Exposed acidic side chains are awkward to bind: covering them strips away water, a cost that a binder has to repay with suitable polar partners. This site mixed such groups with basic and hydrophobic side chains on a mostly helical surface. The target was a carboxymuconolactone decarboxylase-like domain-containing protein from Bacteroidota, possibly represented by just one domain, and the binder was an 87-residue minibinder. All structures were modeled, so every effect on binding is a prediction rather than a measurement.

Target sequence: MLHVIKHRLDVWAEHPQYWEHMLAIDKRLYASSISRRLIELIKIRASQINKCVYCIDYHTEEAIAHGESPRRIFLLSAWAESPLFTDVEKAVLQATEEITHISERGLTDTTYQQLERYFSKSEIADLIVMICHINFLNRVGIATGTVAT

Starting binder: SDEVARRFYRVLRRARELPSDPDTERAHRKLEQRFAAAARAFERNLARGSSPSRLEAILYLMERTLSTLEDLLAVLEERARERAARQ

Structure prediction before any mutation:
């Protein structure tokens, strides 16, 4: 028998300004020079690590809408060993792992240097905020018992 | 608002004319549902006199969802062109 997650609270209804500010950050990130396909890979991977079912479902559908391959999504949890991901994508996915598991080693200098090979300082700032932003949403969703529909 | 509705109906009409697949059809249906839900939320908040900042946030969500639907339509159109070119 599957365990049914009980919804606890609608943070956005209680404090609508949080929702409004979250969407304002979202708008800025989607207007950046980071491709939508890369954004969705970041969001799916962070959501898998945090086990946010709602976020995985939401961002898988977004990725497919931008032409992402279901095969790449299936292998995303083992991205490091897969030839389906480019070196640029792997640098970003490694940063996603490290920032999501921030208390273990932070963002390591090795990973930051790999990002510097492919991205400007402005783009790295966007990537860091992107990863933090999806982690924030994962945590709110899990803590409130929000489920996929 | 008239522009948003016109763009949405264009996507609906054009997507019906193009070949697709189960994953893409599911994504399309979910995006349509998200757009419709956001549109209903906008109407409710407008009727209740919600703040301009809340109305703007809902409009952003509607616009982003519509933009994603338009991108999906572009994916479908490109695939149709590739299929035709191989024949």
């Amino acid at each position: 028998m599957l365990h049914v997650i009980k919804h606890r609270l609608d943070v956005w209804a209680e404090h609508p300004q949080y929702w409004e500010h979250m969407l304002a950050i979202d708008k800025r990130l989607y207007a950046s020079s980071i491709s939508r396909r890369l954004i969705e890979l970041i969001k799916i991977r962070a959501s898998q690590i945090n086990k946010c079912v709602y976020c995985i479902d939401y961002h898988t559908e977004e990725a497919i809408a931008h032409g992402e391959s279901p095969r790449r999504i299936f292998l995303l949890s083992a991205w490091a060993e897969s030839p389906l991901f480019t070196d640029v994508e792997k640098a970003v996915l490694q940063a996603t792992e490290e920032i999501t598991h921030i208390s273990e080693r932070g963002l390591t200098d090795t990973t930051y240097q790999q990002l510097e090979r492919y991205f400007s300082k402005s783009e790295i700032a966007d990537l860091i905020v992107m990863i933090c932003h999806i982690n924030f949403l994962n945590r709110v969703g899990i803590a409130t018992g929000t489920v996929a529909t | 608002s008239d522009e948003v509705a016109r763009r949405f109906y264009r996507v609906l009409r054009r997507a019906r004319e193009l070949p697709s697949d189960p994953d893409t059809e599911r994504a399309h249906r979910k995006l349509e549902q998200r757009f419709a839900a956001a549109a209903r939320a906008f109407e409710r908040n407008l009727a209740r006199g919600s703040s301009p900042s809340r109305l703007e946030a809902i409009l952003y969500l509607m616009e982003r969802t519509l933009s994603t639907l338009e991108d999906l339509l572009a994916v479908l159109e490109e695939r149709a062109r590739e299929r035709a070119a191989r024949q």

Target residues are labeled as such below, and all others belong to the binder. At the start, binder helix 2 presented R26, K30 and R34 to an acidic patch made of target D57, E61 and E62, while helix 3 ran from target P16 and W19 across to target H66 and G67. Each variant was built on and compared with the best design up to that point, called the parent.

R34S, A57W and R64L together were predicted to be very harmful, and the variant could not be placed reliably on the target. In the parent, R34 had paired with target E62, R64 had paired with target D26, and A57 had rested against target W19 and E20. Lost charge pairing or crowding by tryptophan could each have been responsible.

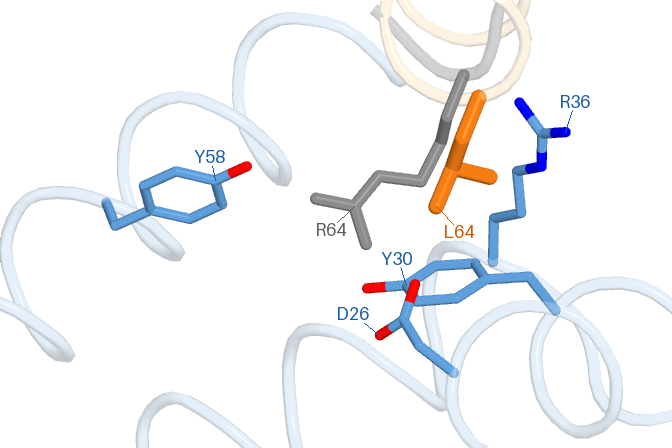
R64L laid onto the parent's pose near target D26, Y30, R36 and Y58, with the old side chain gray, the new one orange and target residues blue. These views use one predicted model apiece and draw its polar contacts as dashes; the text follows the consensus of the predictions, so the two can differ.

Combining S67A, D71L and L72H gave a large predicted loss, with no dependable model of the complex. Leucine could not reproduce the salt bridge from D71 to target R36 or its hydrogen bond to target H66, and histidine put a polar ring where L72 had met target A65. S67 had only grazed target R36.

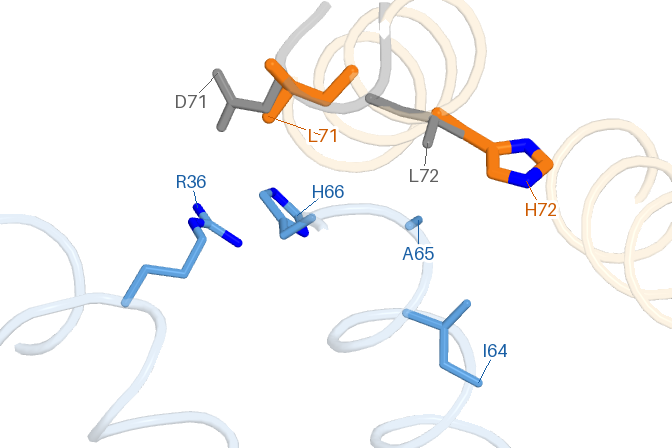
D71L and L72H with target R36, I64, A65 and H66.

A27V alone was predicted to be harmless but no advance, and was not kept. Valine lay against target E61 and I64 without alanine's backbone hydrogen bond to that glutamate, while K30 and R34 gained salt bridges to it. These changes may have roughly canceled.

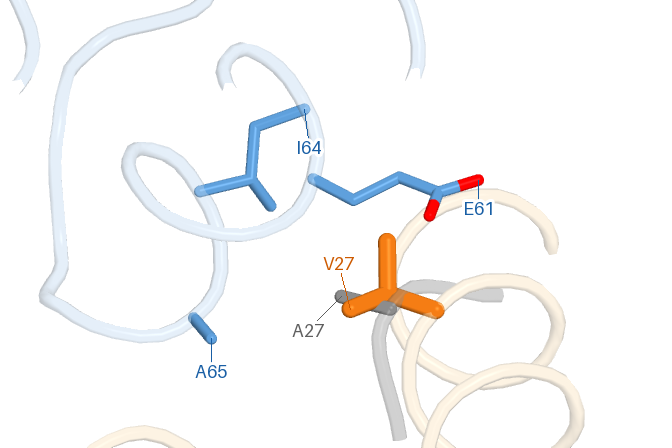
A27V beside target E61, I64 and A65.

The variant carrying R26E, S53D and Y60E scored far below the parent, and its binding mode was uncertain. R26 had paired with target E61, S53 had hydrogen-bonded to target E20, and Y60 to target D26. Each substitution thus brought an acid toward an acid, making repulsion a plausible explanation, along with loss of the tyrosine's packing.

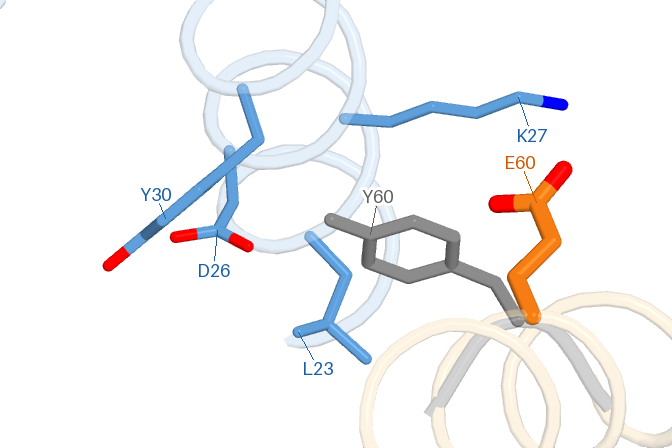
Y60E laid onto the parent's pose, with target L23, D26, K27 and Y30.

D71S was predicted to be helpful, and this variant became the parent. Serine gave up the salt bridge to target R36 and the hydrogen bond to target H66, but stayed against that histidine and hydrogen-bonded to the backbone of target A65. Elsewhere, R34 gained a salt bridge to target E61 as A27 lost its backbone bond there. A small neutral hydroxyl may have been easier to accommodate than a carboxylate.

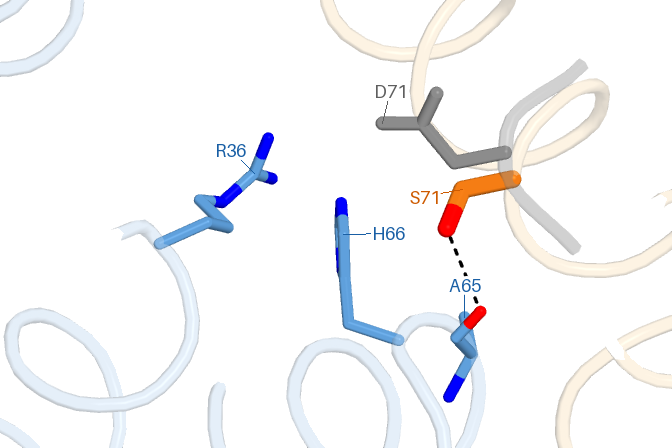
D71S with target R36, A65 and H66.

At the same position, S71L was expected to hurt badly. No trustworthy placement emerged. Leucine has no hydroxyl to offer the backbone of target A65 and needs more room beside target H66, which suggested that this position suited a small polar side chain.

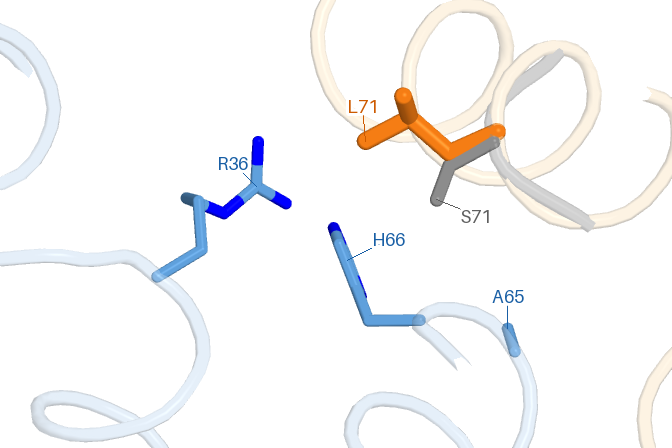
S71L next to target R36, A65 and H66.

A41M, R54Y and S67D were predicted to be damaging as a set. Y54 spread over target P16, W19 and E20, where arginine had met only the proline, while M41 and D67 made glancing contacts. Despite some added packing elsewhere, A57 left target W19, V75 left target G67, and R26 lost its salt bridge to target D57. The new local contacts may have come at the expense of the wider fit.

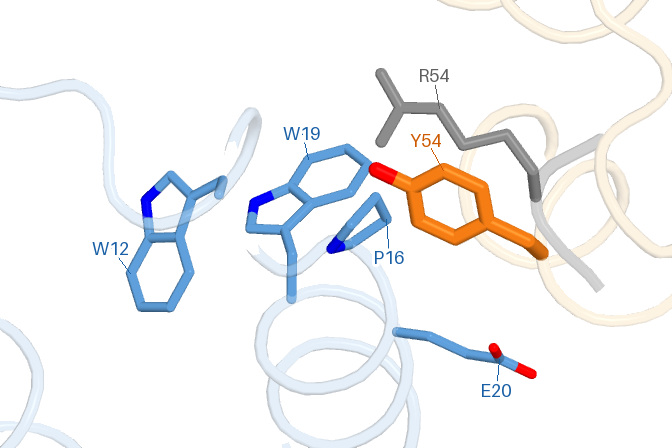
R54Y among target W12, P16, W19 and E20.

With A27V, K30R and S67D, the design scored level with the parent, which was retained. R30 formed salt bridges to target D57 and E61 in place of lysine's hydrogen bond to the backbone of target T149. Position 27 still leaned on target E61, D67 found no lasting partner, and V75 slipped off target G67. The added charge pairing brought no net predicted gain in this combination.

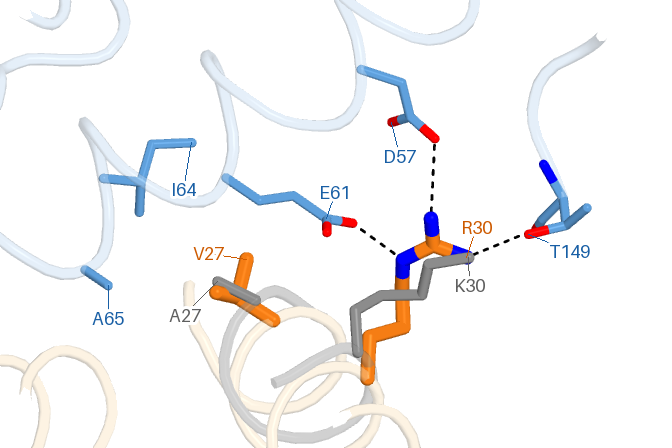
K30R and A27V with target D57, E61, I64, A65 and T149.

T24V, R34V and R54K produced a large predicted loss and left the binder's placement unresolved. T24 had merely brushed target I64, and R54 had rested on target P16. R34 had hydrogen-bonded to target Y58 and paired with target E61 and E62, which valine cannot do. Its removal was the likeliest cause, though it was never tested alone.

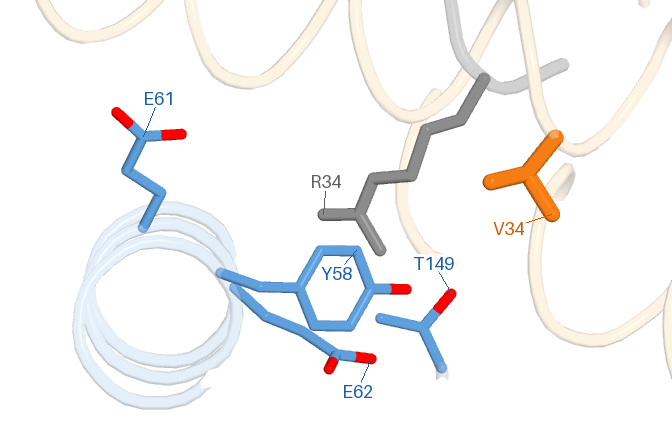
R34V near target Y58, E61, E62 and T149.

T24V, this time with A27Q and R54Q, was predicted to be harmful. V24 made no sustained contact, Q27 only skimmed target E61 and I64, and position 54 shifted from target P16 to target E20. A57 and I58 both came away from target W19, and R26 lost its pairing with target D57. Poorer coverage of the tryptophan may have contributed.

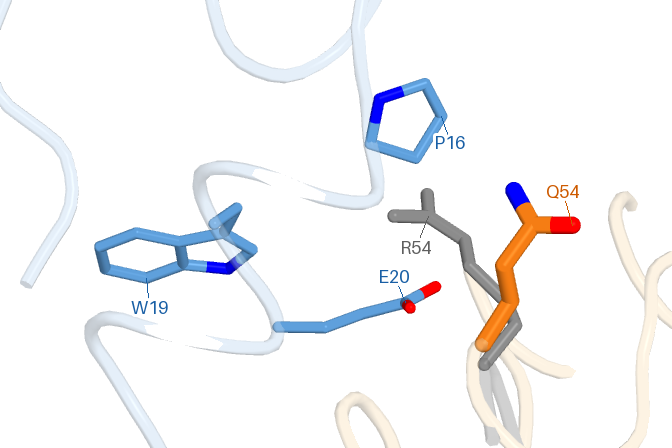
R54Q with target P16, W19 and E20.

R64W, S71L and L72F together scored far below the parent, without a credible bound arrangement. R64 had formed salt bridges with target D26 and E62 and hydrogen bonds with target Y30 and Y58, a polar setting that seemed ill suited to tryptophan. L72 had sat against target A65. Since S71L alone had already caused a large predicted loss, the result said little about either aromatic substitution.

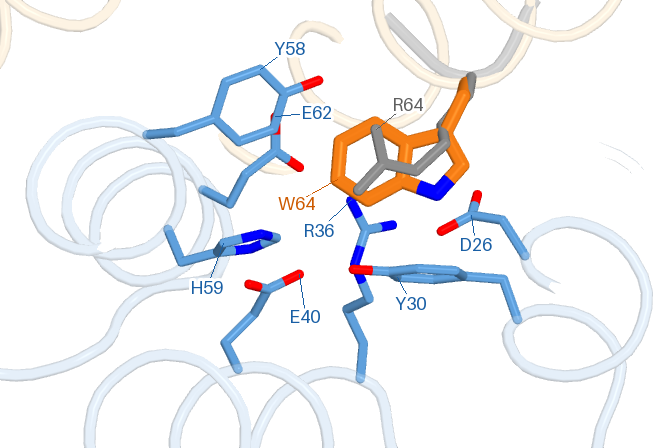
R64W laid onto the parent's pose, amid target D26, Y30, R36, Y58 and E62.

The set R26Y, K30H and S71T was expected to hurt severely. Y26 hardly reached target E61, whereas arginine had paired with target D57 and E61. H30 did hydrogen-bond to that glutamate. T71 stayed against target H66 but lacked serine's bond to the backbone of target A65, and Y60 lost contacts with target D26 and K27. Keeping a hydroxyl at position 71 therefore did not guarantee keeping its hydrogen bond.

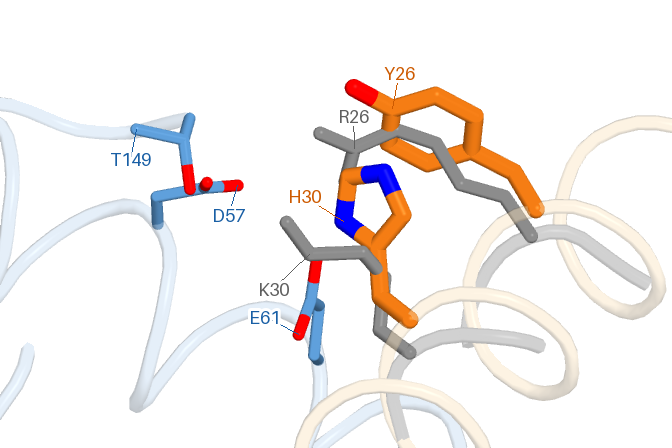
K30H and R26Y beside target D57, E61 and T149.

L31H, T68Q and V75H were predicted to be highly damaging, and the complex could not be modeled with confidence. T68 had hydrogen-bonded to target R36 and E62, V75 had covered target H66 and G67, and L31 had lightly touched target E62 and A65. Glutamine may have been too long for threonine's role, or the histidines may have fitted poorly.

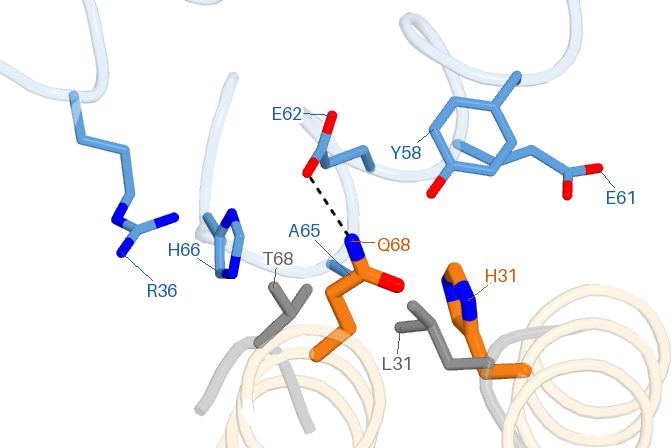
T68Q and L31H with target R36, Y58, E61, E62, A65 and H66.

L61W was predicted to be tolerated, with no gain to carry forward. Leucine had contacted target W19 and L23, whereas tryptophan contacted target L23 and Y58. R54 gained packing against target E20, and Y60 lost its packing against target D26. The position apparently had room for a larger hydrophobic group.

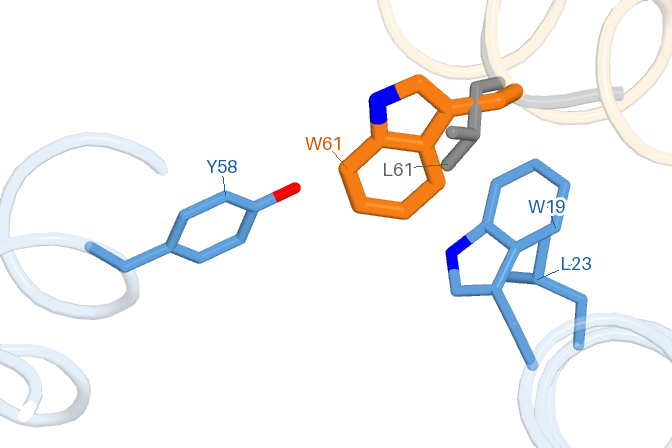
L61W among target W19, L23 and Y58.

R26H, A27V and T68S brought a predicted gain, and all three passed into the new parent. S68 kept threonine's hydrogen bonds to target R36 and E62 and hydrogen-bonded to target H66, as S71 now did too. V27 added packing against target I64. Against this, H26 gave up the salt bridges to target D57 and E61, and V75 left target G67. The hydroxyl network was a plausible source of the gain, given that A27V alone had been neutral, but no variant isolated T68S or R26H.

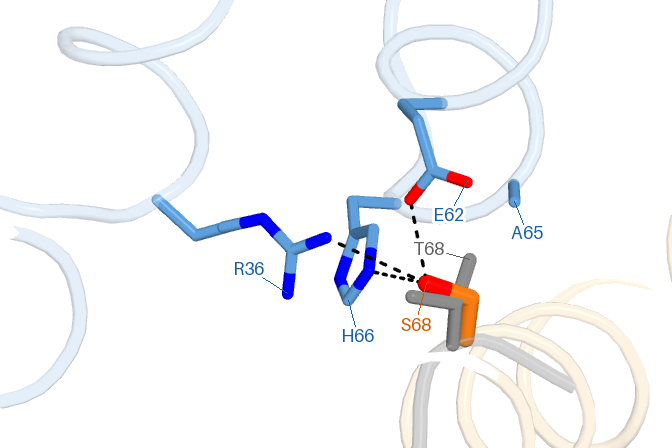
T68S with target R36, E62, A65 and H66.

E70R scored below this parent. Neither side chain had a persistent contact with the target, so the contacts did not explain the result.

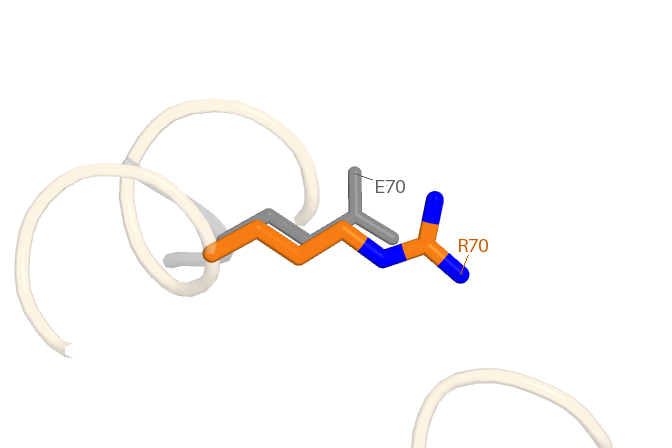
E70R on the binder, with no target residue near enough to draw.

For L61E, the predicted loss was large. Glutamate still touched target W19 and even hydrogen-bonded to it, but contact with target L23 disappeared, as did the packing of Y60 against target D26. Since tryptophan had been tolerated here, the likely problem was putting a charge into a hydrophobic patch.

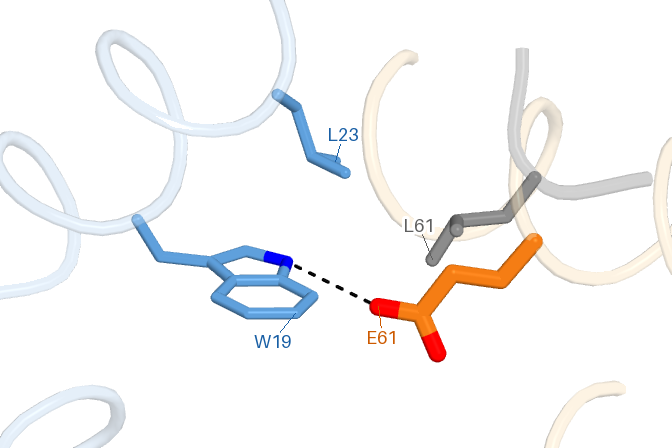
L61E beside target W19 and L23.

S53R, Y60H and R64K were together predicted to be harmful. R53 lay against target E20 and H21 without serine's hydrogen bond. H60 kept a hydrogen bond to target D26 but lost the contact with target L23 and the bond to the backbone of target K27. K64 still paired with target D26, yet no longer bonded to target Y58 and sat near the like charge of target K43. Even chemically related replacements preserved only part of the network.

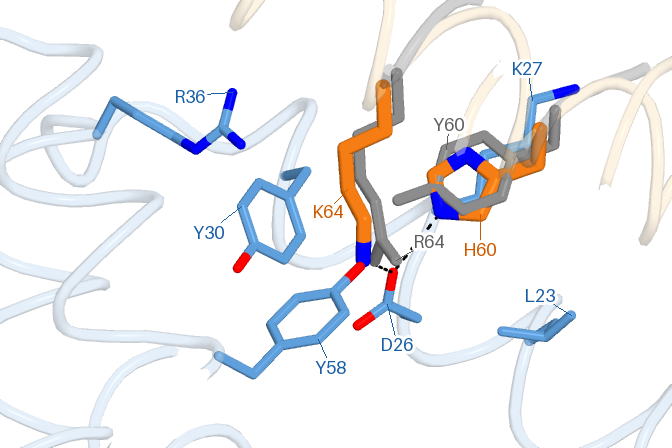
Y60H and R64K with target L23, D26, K27, Y30, R36 and Y58.

I58V, Y60E and L61G were expected to hurt greatly, and no reliable complex was obtained. All three removed nonpolar surface from the stretch that had covered target W19 and L23. Glutamate may also have repelled target D26, and glycine may have loosened the helix.

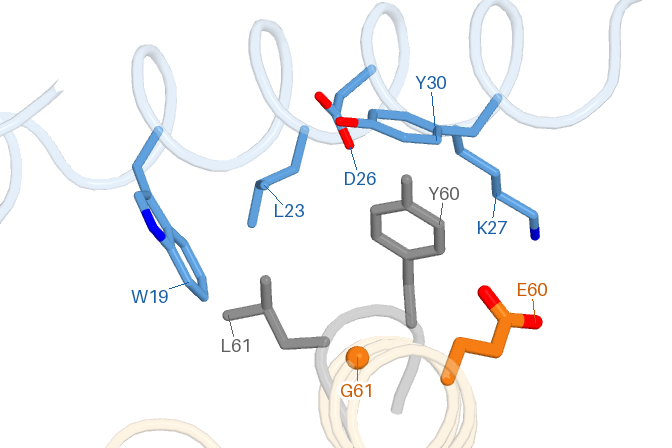
Y60E and L61G laid onto the parent's pose, with target W19, L23, D26, K27 and Y30.

The best design overall carried R26H, A27V, T68S and D71S. It scored far above the starting binder, and its interface was predicted with confidence.

Final binder: SDEVARRFYRVLRRARELPSDPDTEHVHRKLEQRFAAAARAFERNLARGSSPSRLEAILYLMERTLSSLESLLAVLEERARERAARQ

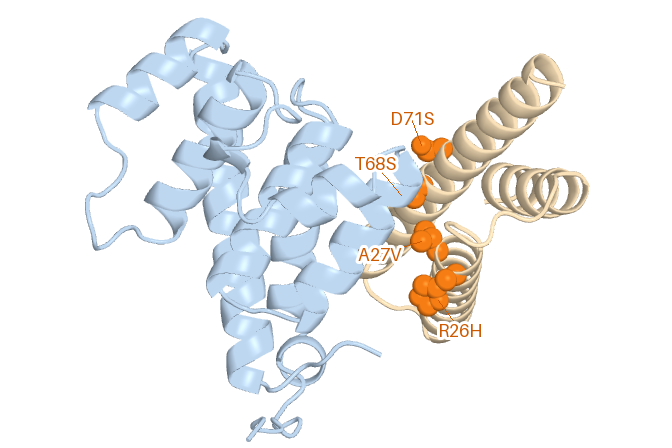
The final complex, with the target pale blue, the binder pale orange and the side chains changed from the start as orange spheres.

The predictions favored a binder with hydrophobic cover for target W19 and L23, supplied by A57, I58, Y60 and L61. Position 61 gave the most direct evidence, accepting leucine or tryptophan but not glutamate. Beside this patch, the favored design kept Y60 hydrogen-bonded to target D26 and K27, and R64 linked to target D26 and Y58. It met the acidic patch of target D57, E61 and E62 with the basic K30 and R34, and target E20 with S53 and R54. Every variant replacing R34, Y60 or R64 scored below its parent, although always with other substitutions present, whereas the salt bridges of R26 were dispensable in one combination.

Near target A65 and H66, the predictions favored small hydrogen-bond partners: serine at position 71 and, less certainly, at 68. They argued against leucine at 71, an acid at 61 and, for reasons unseen at the interface, arginine at 70. The combined substitutions also suggested avoiding acids opposite the target's acids, and changes that pull the binder away from target W19.